Nanobody mutations against ribosomal protein eL31

The target was large ribosomal subunit protein eL31 from Dictyostelium discoideum.

Target sequence: MSSSEAVTREYTINLHKRLYGTTFKDRAPKAVKQVKLFAQKIMGTKDVRIDNKLNKFLWSQGIKNVPHRVRVTLSRKRNEDENATEKLYTVASLVIVKSFKGLQTKKVADN

Starting nanobody, numbered sequentially along the chain: EVQLVESGGGLVQAGGSLRLSCAASGFDFDLYKMGWYRQAPGKQRVVVASIYPFGGTDYPDSVKGRFTISRDNAKNTVYLQMNSLKPEDTAVYYCAKLDDDTGRPDHWGQGTQVTVSS

Predicted starting complex, target first:
Amino acid sequence: MSSSEAVTREYTINLHKRLYGTTFKDRAPKAVKQVKLFAQKIMGTKDVRIDNKLNKFLWSQGIKNVPHRVRVTLSRKRNEDENATEKLYTVASLVIVKSFKGLQTKKVADN
Amino acid sequence: EVQLVESGGGLVQAGGSLRLSCAASGFDFDLYKMGWYRQAPGKQRVVVASIYPFGGTDYPDSVKGRFTISRDNAKNTVYLQMNSLKPEDTAVYYCAKLDDDTGRPDHWGQGTQVTVSS
Repeated sequence: MSSSEAVTREYTINLHKRLYGTTFKDRAPKAVKQVKLFAQKIMGTKDVRIDNKLNKFLWSQGIKNVPHRVRVTLSRKRNEDENATEKLYTVASLVIVKSFKGLQTKKVADN
Repeated sequence: EVQLVESGGGLVQAGGSLRLSCAASGFDFDLYKMGWYRQAPGKQRVVVASIYPFGGTDYPDSVKGRFTISRDNAKNTVYLQMNSLKPEDTAVYYCAKLDDDTGRPDHWGQGTQVTVSS
């Protein structure tokens, strides 16, 4: 279990679907929240940290307009702080793609 | 080539227990959320349990506390433990692979009949 705790996976997140029915006000912060919620459920961690490039991408079209989809790497890591309440955390990072066509969820070999 | 094969269905008395299994092949099982659905005669197919790759679970109120979904990623198998069965649980039970983009089932098993007699 300990060697399998550090895993990395690549996903496409459909932000348009996840924000459907919400007002255009504050869509960028809501998109960040949806990415965090997605990662929490998929990777099983409460502590999710958004990489700076990913955050900038989600804000790149202003507060009211977000990209329809985003490709992300979710990397689950051991929290080295002995005082931390959560044993594991996840870092969500941007994957730059030209097209989402044919992209599938996959494992990433980096541990 | 995705294959989901359910087993463990049958006839059981009310108050009894039954454990369903679903053997998965043809995809990278531990990447995906999995679910159990059921379809009673004349009704729509509805979710009764779902499980995330690393073990988080969801249940509707109708089965919460009675049904337990689990998975064994090493064996590519998902299970449904059904306790305190009632006649209204009678249905065909289906294993499903859930799409990570839409959250909806994209592949189904053939189903296994569960009949609960009073």

All structures and binding changes were computed predictions, and none was measured.

Predicted affinity for the target after F54W/D100L was greatly reduced. In the starting template, F54 in CDR2 lay against target V7, R9, M43 and R76, while D100 in CDR3 touched target Y11 and hydrogen-bonded to target T105. The mutant had no reliable pose, and neither mutation could be blamed alone. The template was kept.

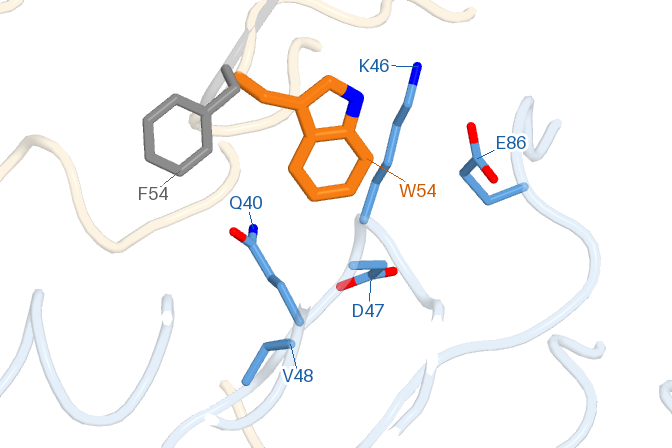
F54W (old side chain gray, new orange) with target Q40, K46, D47, V48 and E86 (blue), the old binder overlaid on the new pose. Only one of the repeated predictions is pictured each time, with dashes for its possible hydrogen bonds; the text counts only contacts that most of the models share.

Carrying K33L/D100V, the modelled complex appeared about as stable as the template. Binder L33 grazed target I42, where lysine had made no steady contact. V100 rested on target Y11 and T105 without aspartate's hydrogen bond, and binder L31 lost its backbone hydrogen bond to target Y11. New packing may have offset lost polar contacts. Neither mutation was retained.

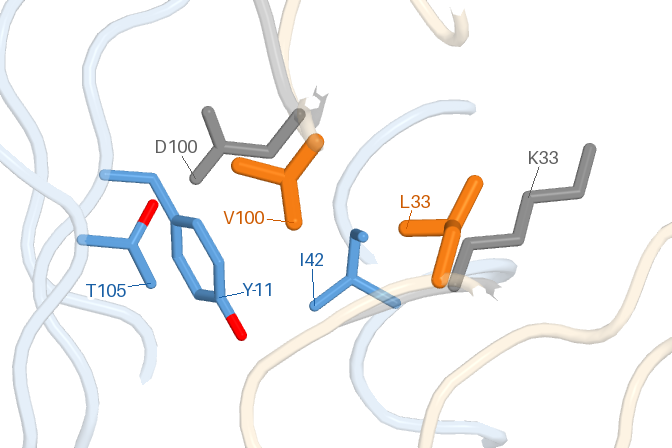
K33L/D100V with target Y11, I42 and T105.

Binding under G56I/D100H/R104E was predicted to be greatly improved. Binder I56 reached target K41 and G44, where glycine had offered no side chain. H100 preserved the contact with target Y11 and the hydrogen bond to T105, and added packing against target F38. Binder position 104 made no steady contact either way. The added packing plausibly helped, though no mutation was isolated. This design became the template.

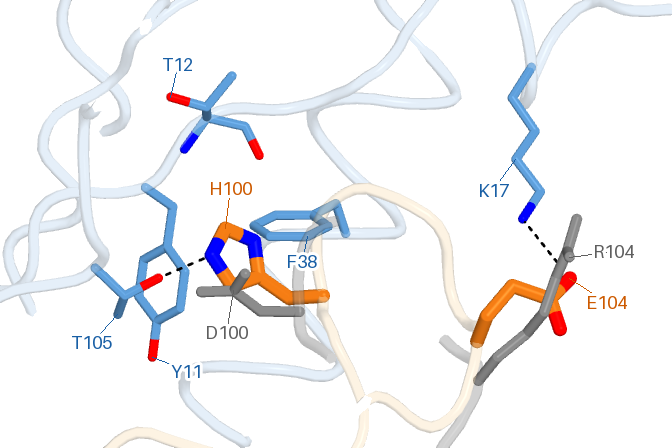
D100H/R104E with target Y11, T12, K17, F38 and T105.

Following Y52Q/I56S/D101Y, the complex showed severely impaired predicted binding. In the template, Y52 lay on target K41 and I42, I56 met target K41 and G44, and D101 formed a salt bridge with target R69. Smaller polar residues in CDR2 and the lost charge could have undermined these contacts, but the mutant could not be placed confidently and was dropped.

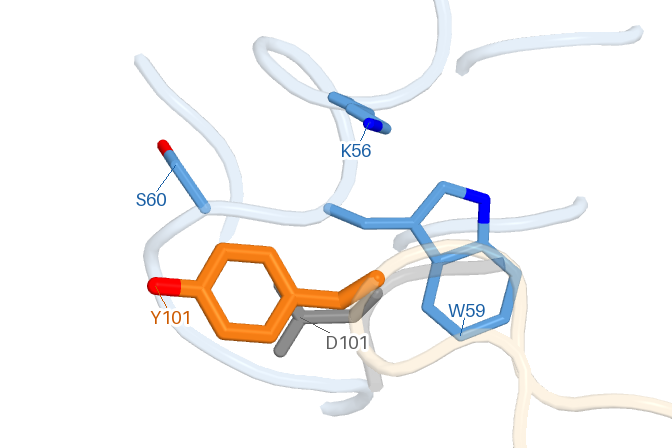
D101Y with target K56, W59 and S60, the old binder overlaid on the new pose.

For the K33I/M34F variant, predicted binding improved. Binder I33 settled against target I42, a hydrophobic pairing that lysine had not provided. Binder position 34 had no steady target contact before or after, although an indirect effect remained possible. The gain came despite binder D30 losing its salt bridge to target R9 and H100 leaving target F38. Both mutations entered the template.

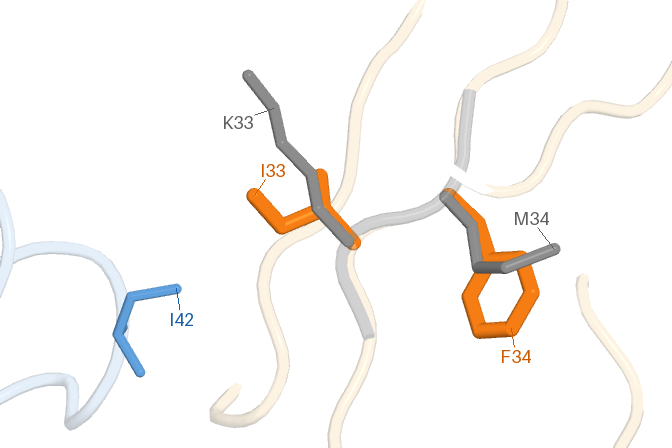
K33I/M34F with target I42.

Computed affinity after D28I/D30W/D58E fell sharply. Binder D28 and D30 had both formed salt bridges with target K107. I28 made no steady contact, while W30 lay against target R9 and K107 with no charge to offer. E58 preserved the salt bridge from binder D58 to target K41. Binder L31 also lost contacts with target R9, Y11 and K106, so the damage probably arose in CDR1. The template stood.

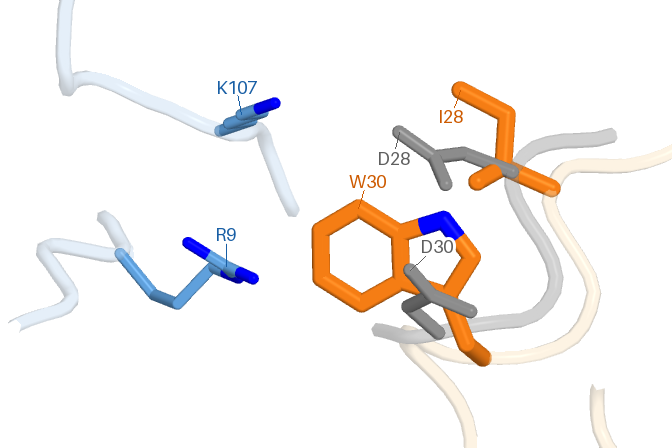
D28I/D30W with target R9 and K107.

Carrying I33L/F34M/H100V, the modelled complex appeared less stable than the template. Binder L33 only brushed target I42, suggesting that isoleucine's branching fitted better, and position 34 still had no steady contact. V100 touched target Y11 and F38 but lacked histidine's hydrogen bond to T105. Binder L31 lost its backbone bond to target Y11. These effects could not be separated, and the design was set aside.

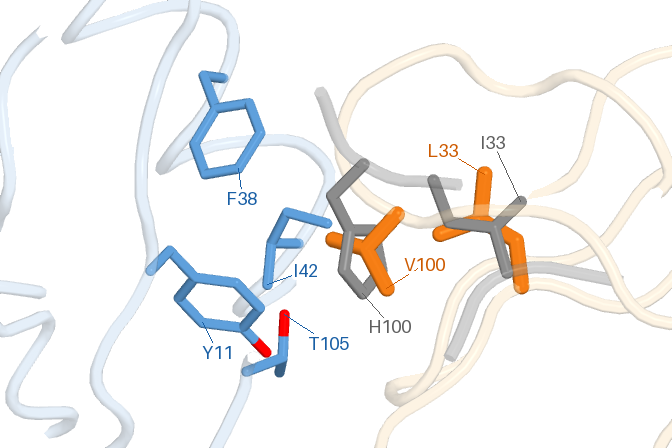
I33L/H100V with target Y11, F38, I42 and T105.

Binding under L31Q/Y52W was predicted to be heavily impaired. Binder L31 had nestled among target R9, T105, K106 and K107, with a backbone hydrogen bond to Y11. Q31 merely skimmed target R9, Y11 and T105, and binder D28 let go of target K107. W52 retained tyrosine's contacts with target K41 and I42, making the loss of leucine's nonpolar packing the likelier cause. Neither mutation was kept.

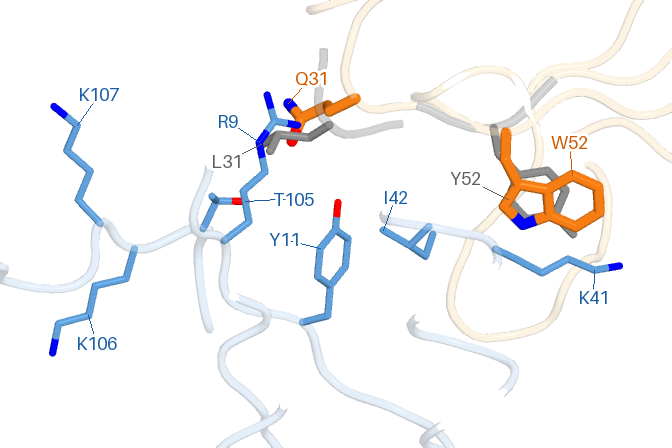
L31Q/Y52W with target R9, Y11, K41, I42, T105, K106 and K107.

Following Y32Q/I33V/F54H, the complex showed far weaker predicted binding. In the template, Y32 grazed target T105, I33 met target I42, and F54 lay on target R9, M43 and R76. The shorter valine and more polar histidine may have weakened hydrophobic packing, but no dependable pose emerged to support this. The template was unchanged.

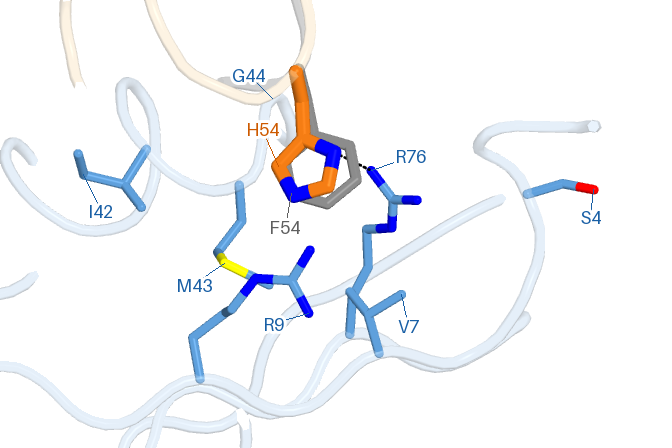
F54H with target V7, R9, M43, R76 and neighbouring residues.

For the Y32N variant, predicted binding improved slightly. Binder Y32 had only skimmed target T105, and N32 made no steady contact, so the benefit was probably indirect. Binder H100 left target T105, regained target F38 and hydrogen-bonded to the backbone of target T12, while binder D101 bonded to the backbone of target N14. Removing the bulky ring may have let CDR3 settle along this strand. Y32N joined the template.

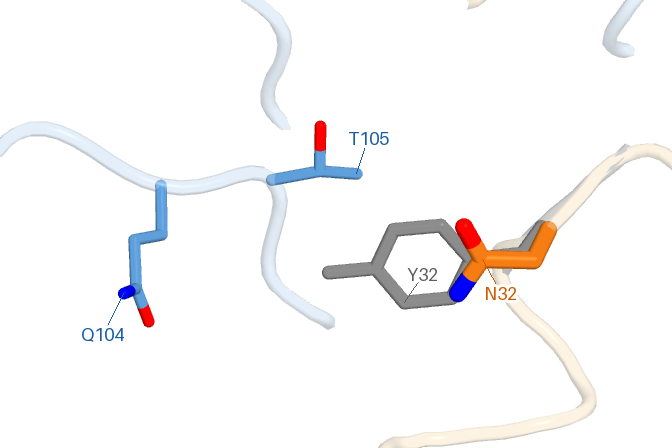
Y32N with target Q104 and T105.

Expected affinity after P53W was greatly reduced. Binder P53 had rested on target I42, between the contacting aromatic residues of CDR2. Tryptophan may have been too large, or the loop may have needed proline's rigidity; without a reliable pose, the cause stayed open. Proline was retained.

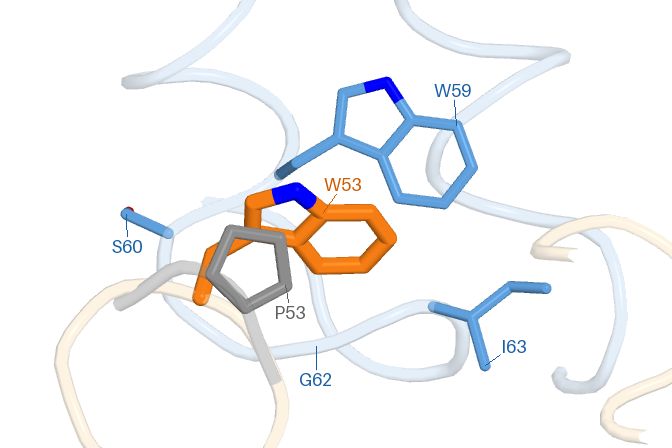
P53W with target W59, S60, G62 and I63, the old binder overlaid on the new pose.

Carrying H100K/D101W, the modelled complex appeared far less stable than the template. Binder H100 had packed against target Y11 and F38, bonded to the backbone of target T12, and used its own backbone to bond to target R18. D101 had touched target N14 and bonded to its backbone. Lysine might have been unfavourable near the target's basic K17 and R18, and tryptophan could not accept hydrogen bonds as aspartate did. The pose was uncertain, and the design was dropped.

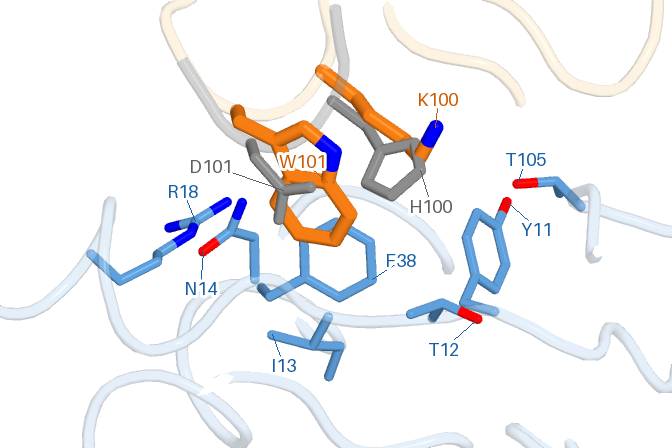
H100K/D101W with target Y11, T12, I13, N14, R18, F38 and T105.

Binding under H100V alone was predicted to be impaired. Binder V100 kept the packing on target Y11 and F38 and the backbone bond to R18, but its side chain could not hydrogen-bond to target T12. Binder D101 lost target N14, and L31 lost its bond to target Y11. Histidine therefore seemed to contribute polar bonding as well as packing, and it stayed.

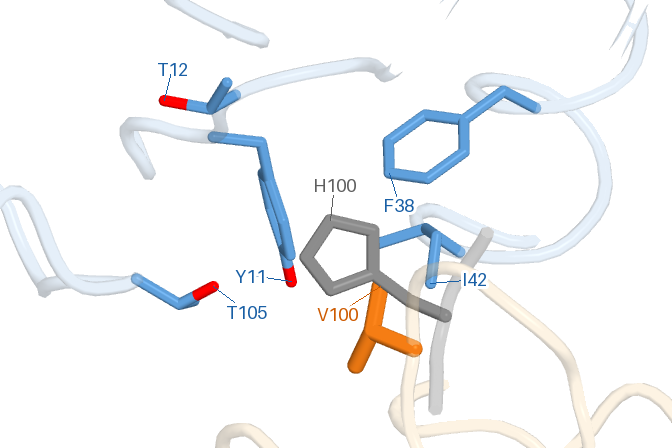
H100V with target Y11, T12, F38, I42 and T105.

Following F54Y, the complex showed weaker predicted binding. Binder Y54 still lay on target V7, M43 and R76, but exchanged packing on target R9 for a hydrogen bond to it. Packing was also lost between binder L31, Y52 and I56 and target K107, I42 and K41, respectively. Accommodating the hydroxyl may have cost more than its bond returned. Phenylalanine was retained.

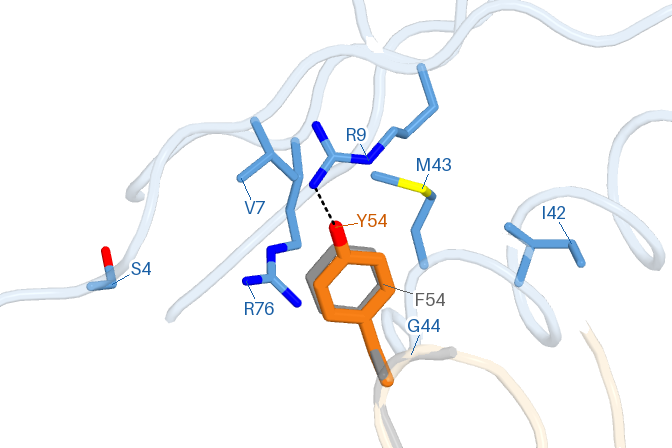
F54Y with target V7, R9, M43, R76 and neighbouring residues.

For the P53V/I56G/T102G variant, predicted binding deteriorated sharply. Binder P53 had contacted target I42, I56 had covered target K41 and G44, and T102 had leaned on target K17. The glycines removed contacting side chains, and all three mutations could have loosened the loops, but no trustworthy pose was available. The template was kept.

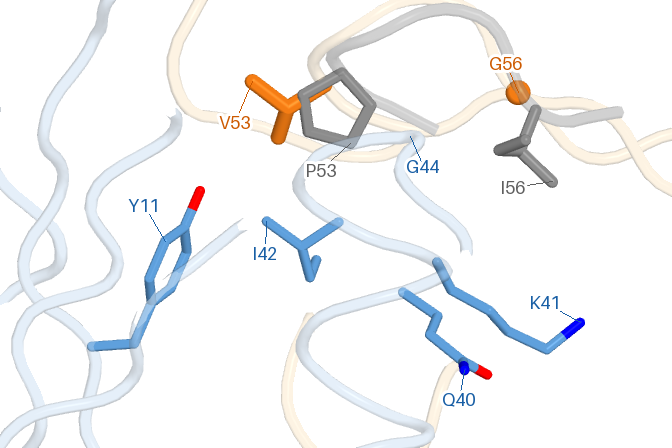
P53V/I56G with target Y11, Q40, K41, I42 and G44.

The best design carried Y32N/K33I/M34F/G56I/D100H/R104E. It was predicted to bind far better than the starting nanobody, with moderate confidence in its interface.

Final sequence: EVQLVESGGGLVQAGGSLRLSCAASGFDFDLNIFGWYRQAPGKQRVVVASIYPFGITDYPDSVKGRFTISRDNAKNTVYLQMNSLKPEDTAVYYCAKLDHDTGEPDHWGQGTQVTVSS

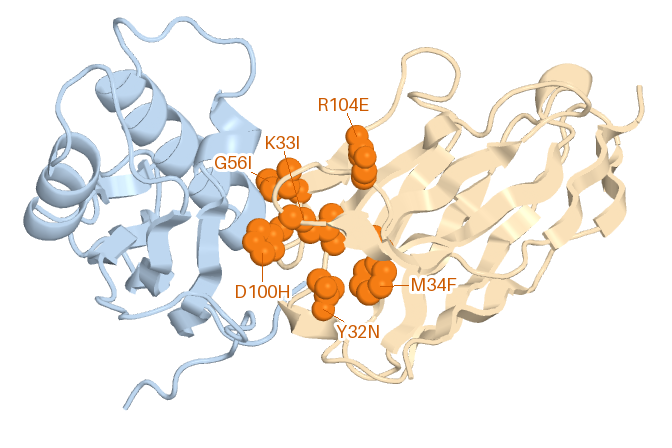
The whole final complex, with the target pale blue, the binder pale orange and side chains differing from the start as orange spheres.

In CDR1, the predictions favored acidic D28 and D30 beside target K107, nonpolar L31 against target R9 and T105 to K107, and isoleucine at 33 against target I42. Asparagine was slightly preferred to tyrosine at binder position 32. In CDR2, they favored aromatic Y52 and compact P53 at target I42, phenylalanine at 54 among target V7, R9, M43 and R76, and hydrophobic I56 and an acidic residue at 58 beside target K41. In CDR3, they favored histidine at 100, which combined packing on target Y11 and F38 with a hydrogen bond to the target backbone, supported by D101 at target N14 and T102 at target K17.

Single mutations argued against tryptophan at binder position 53, tyrosine at 54 and valine at 100. Combined mutations argued, less specifically, against removing the CDR1 acids, making position 31 polar, or putting smaller or more polar residues at the CDR2 packing positions. Binder F34 and E104 were carried along without steady target contacts, and their own value remained unknown.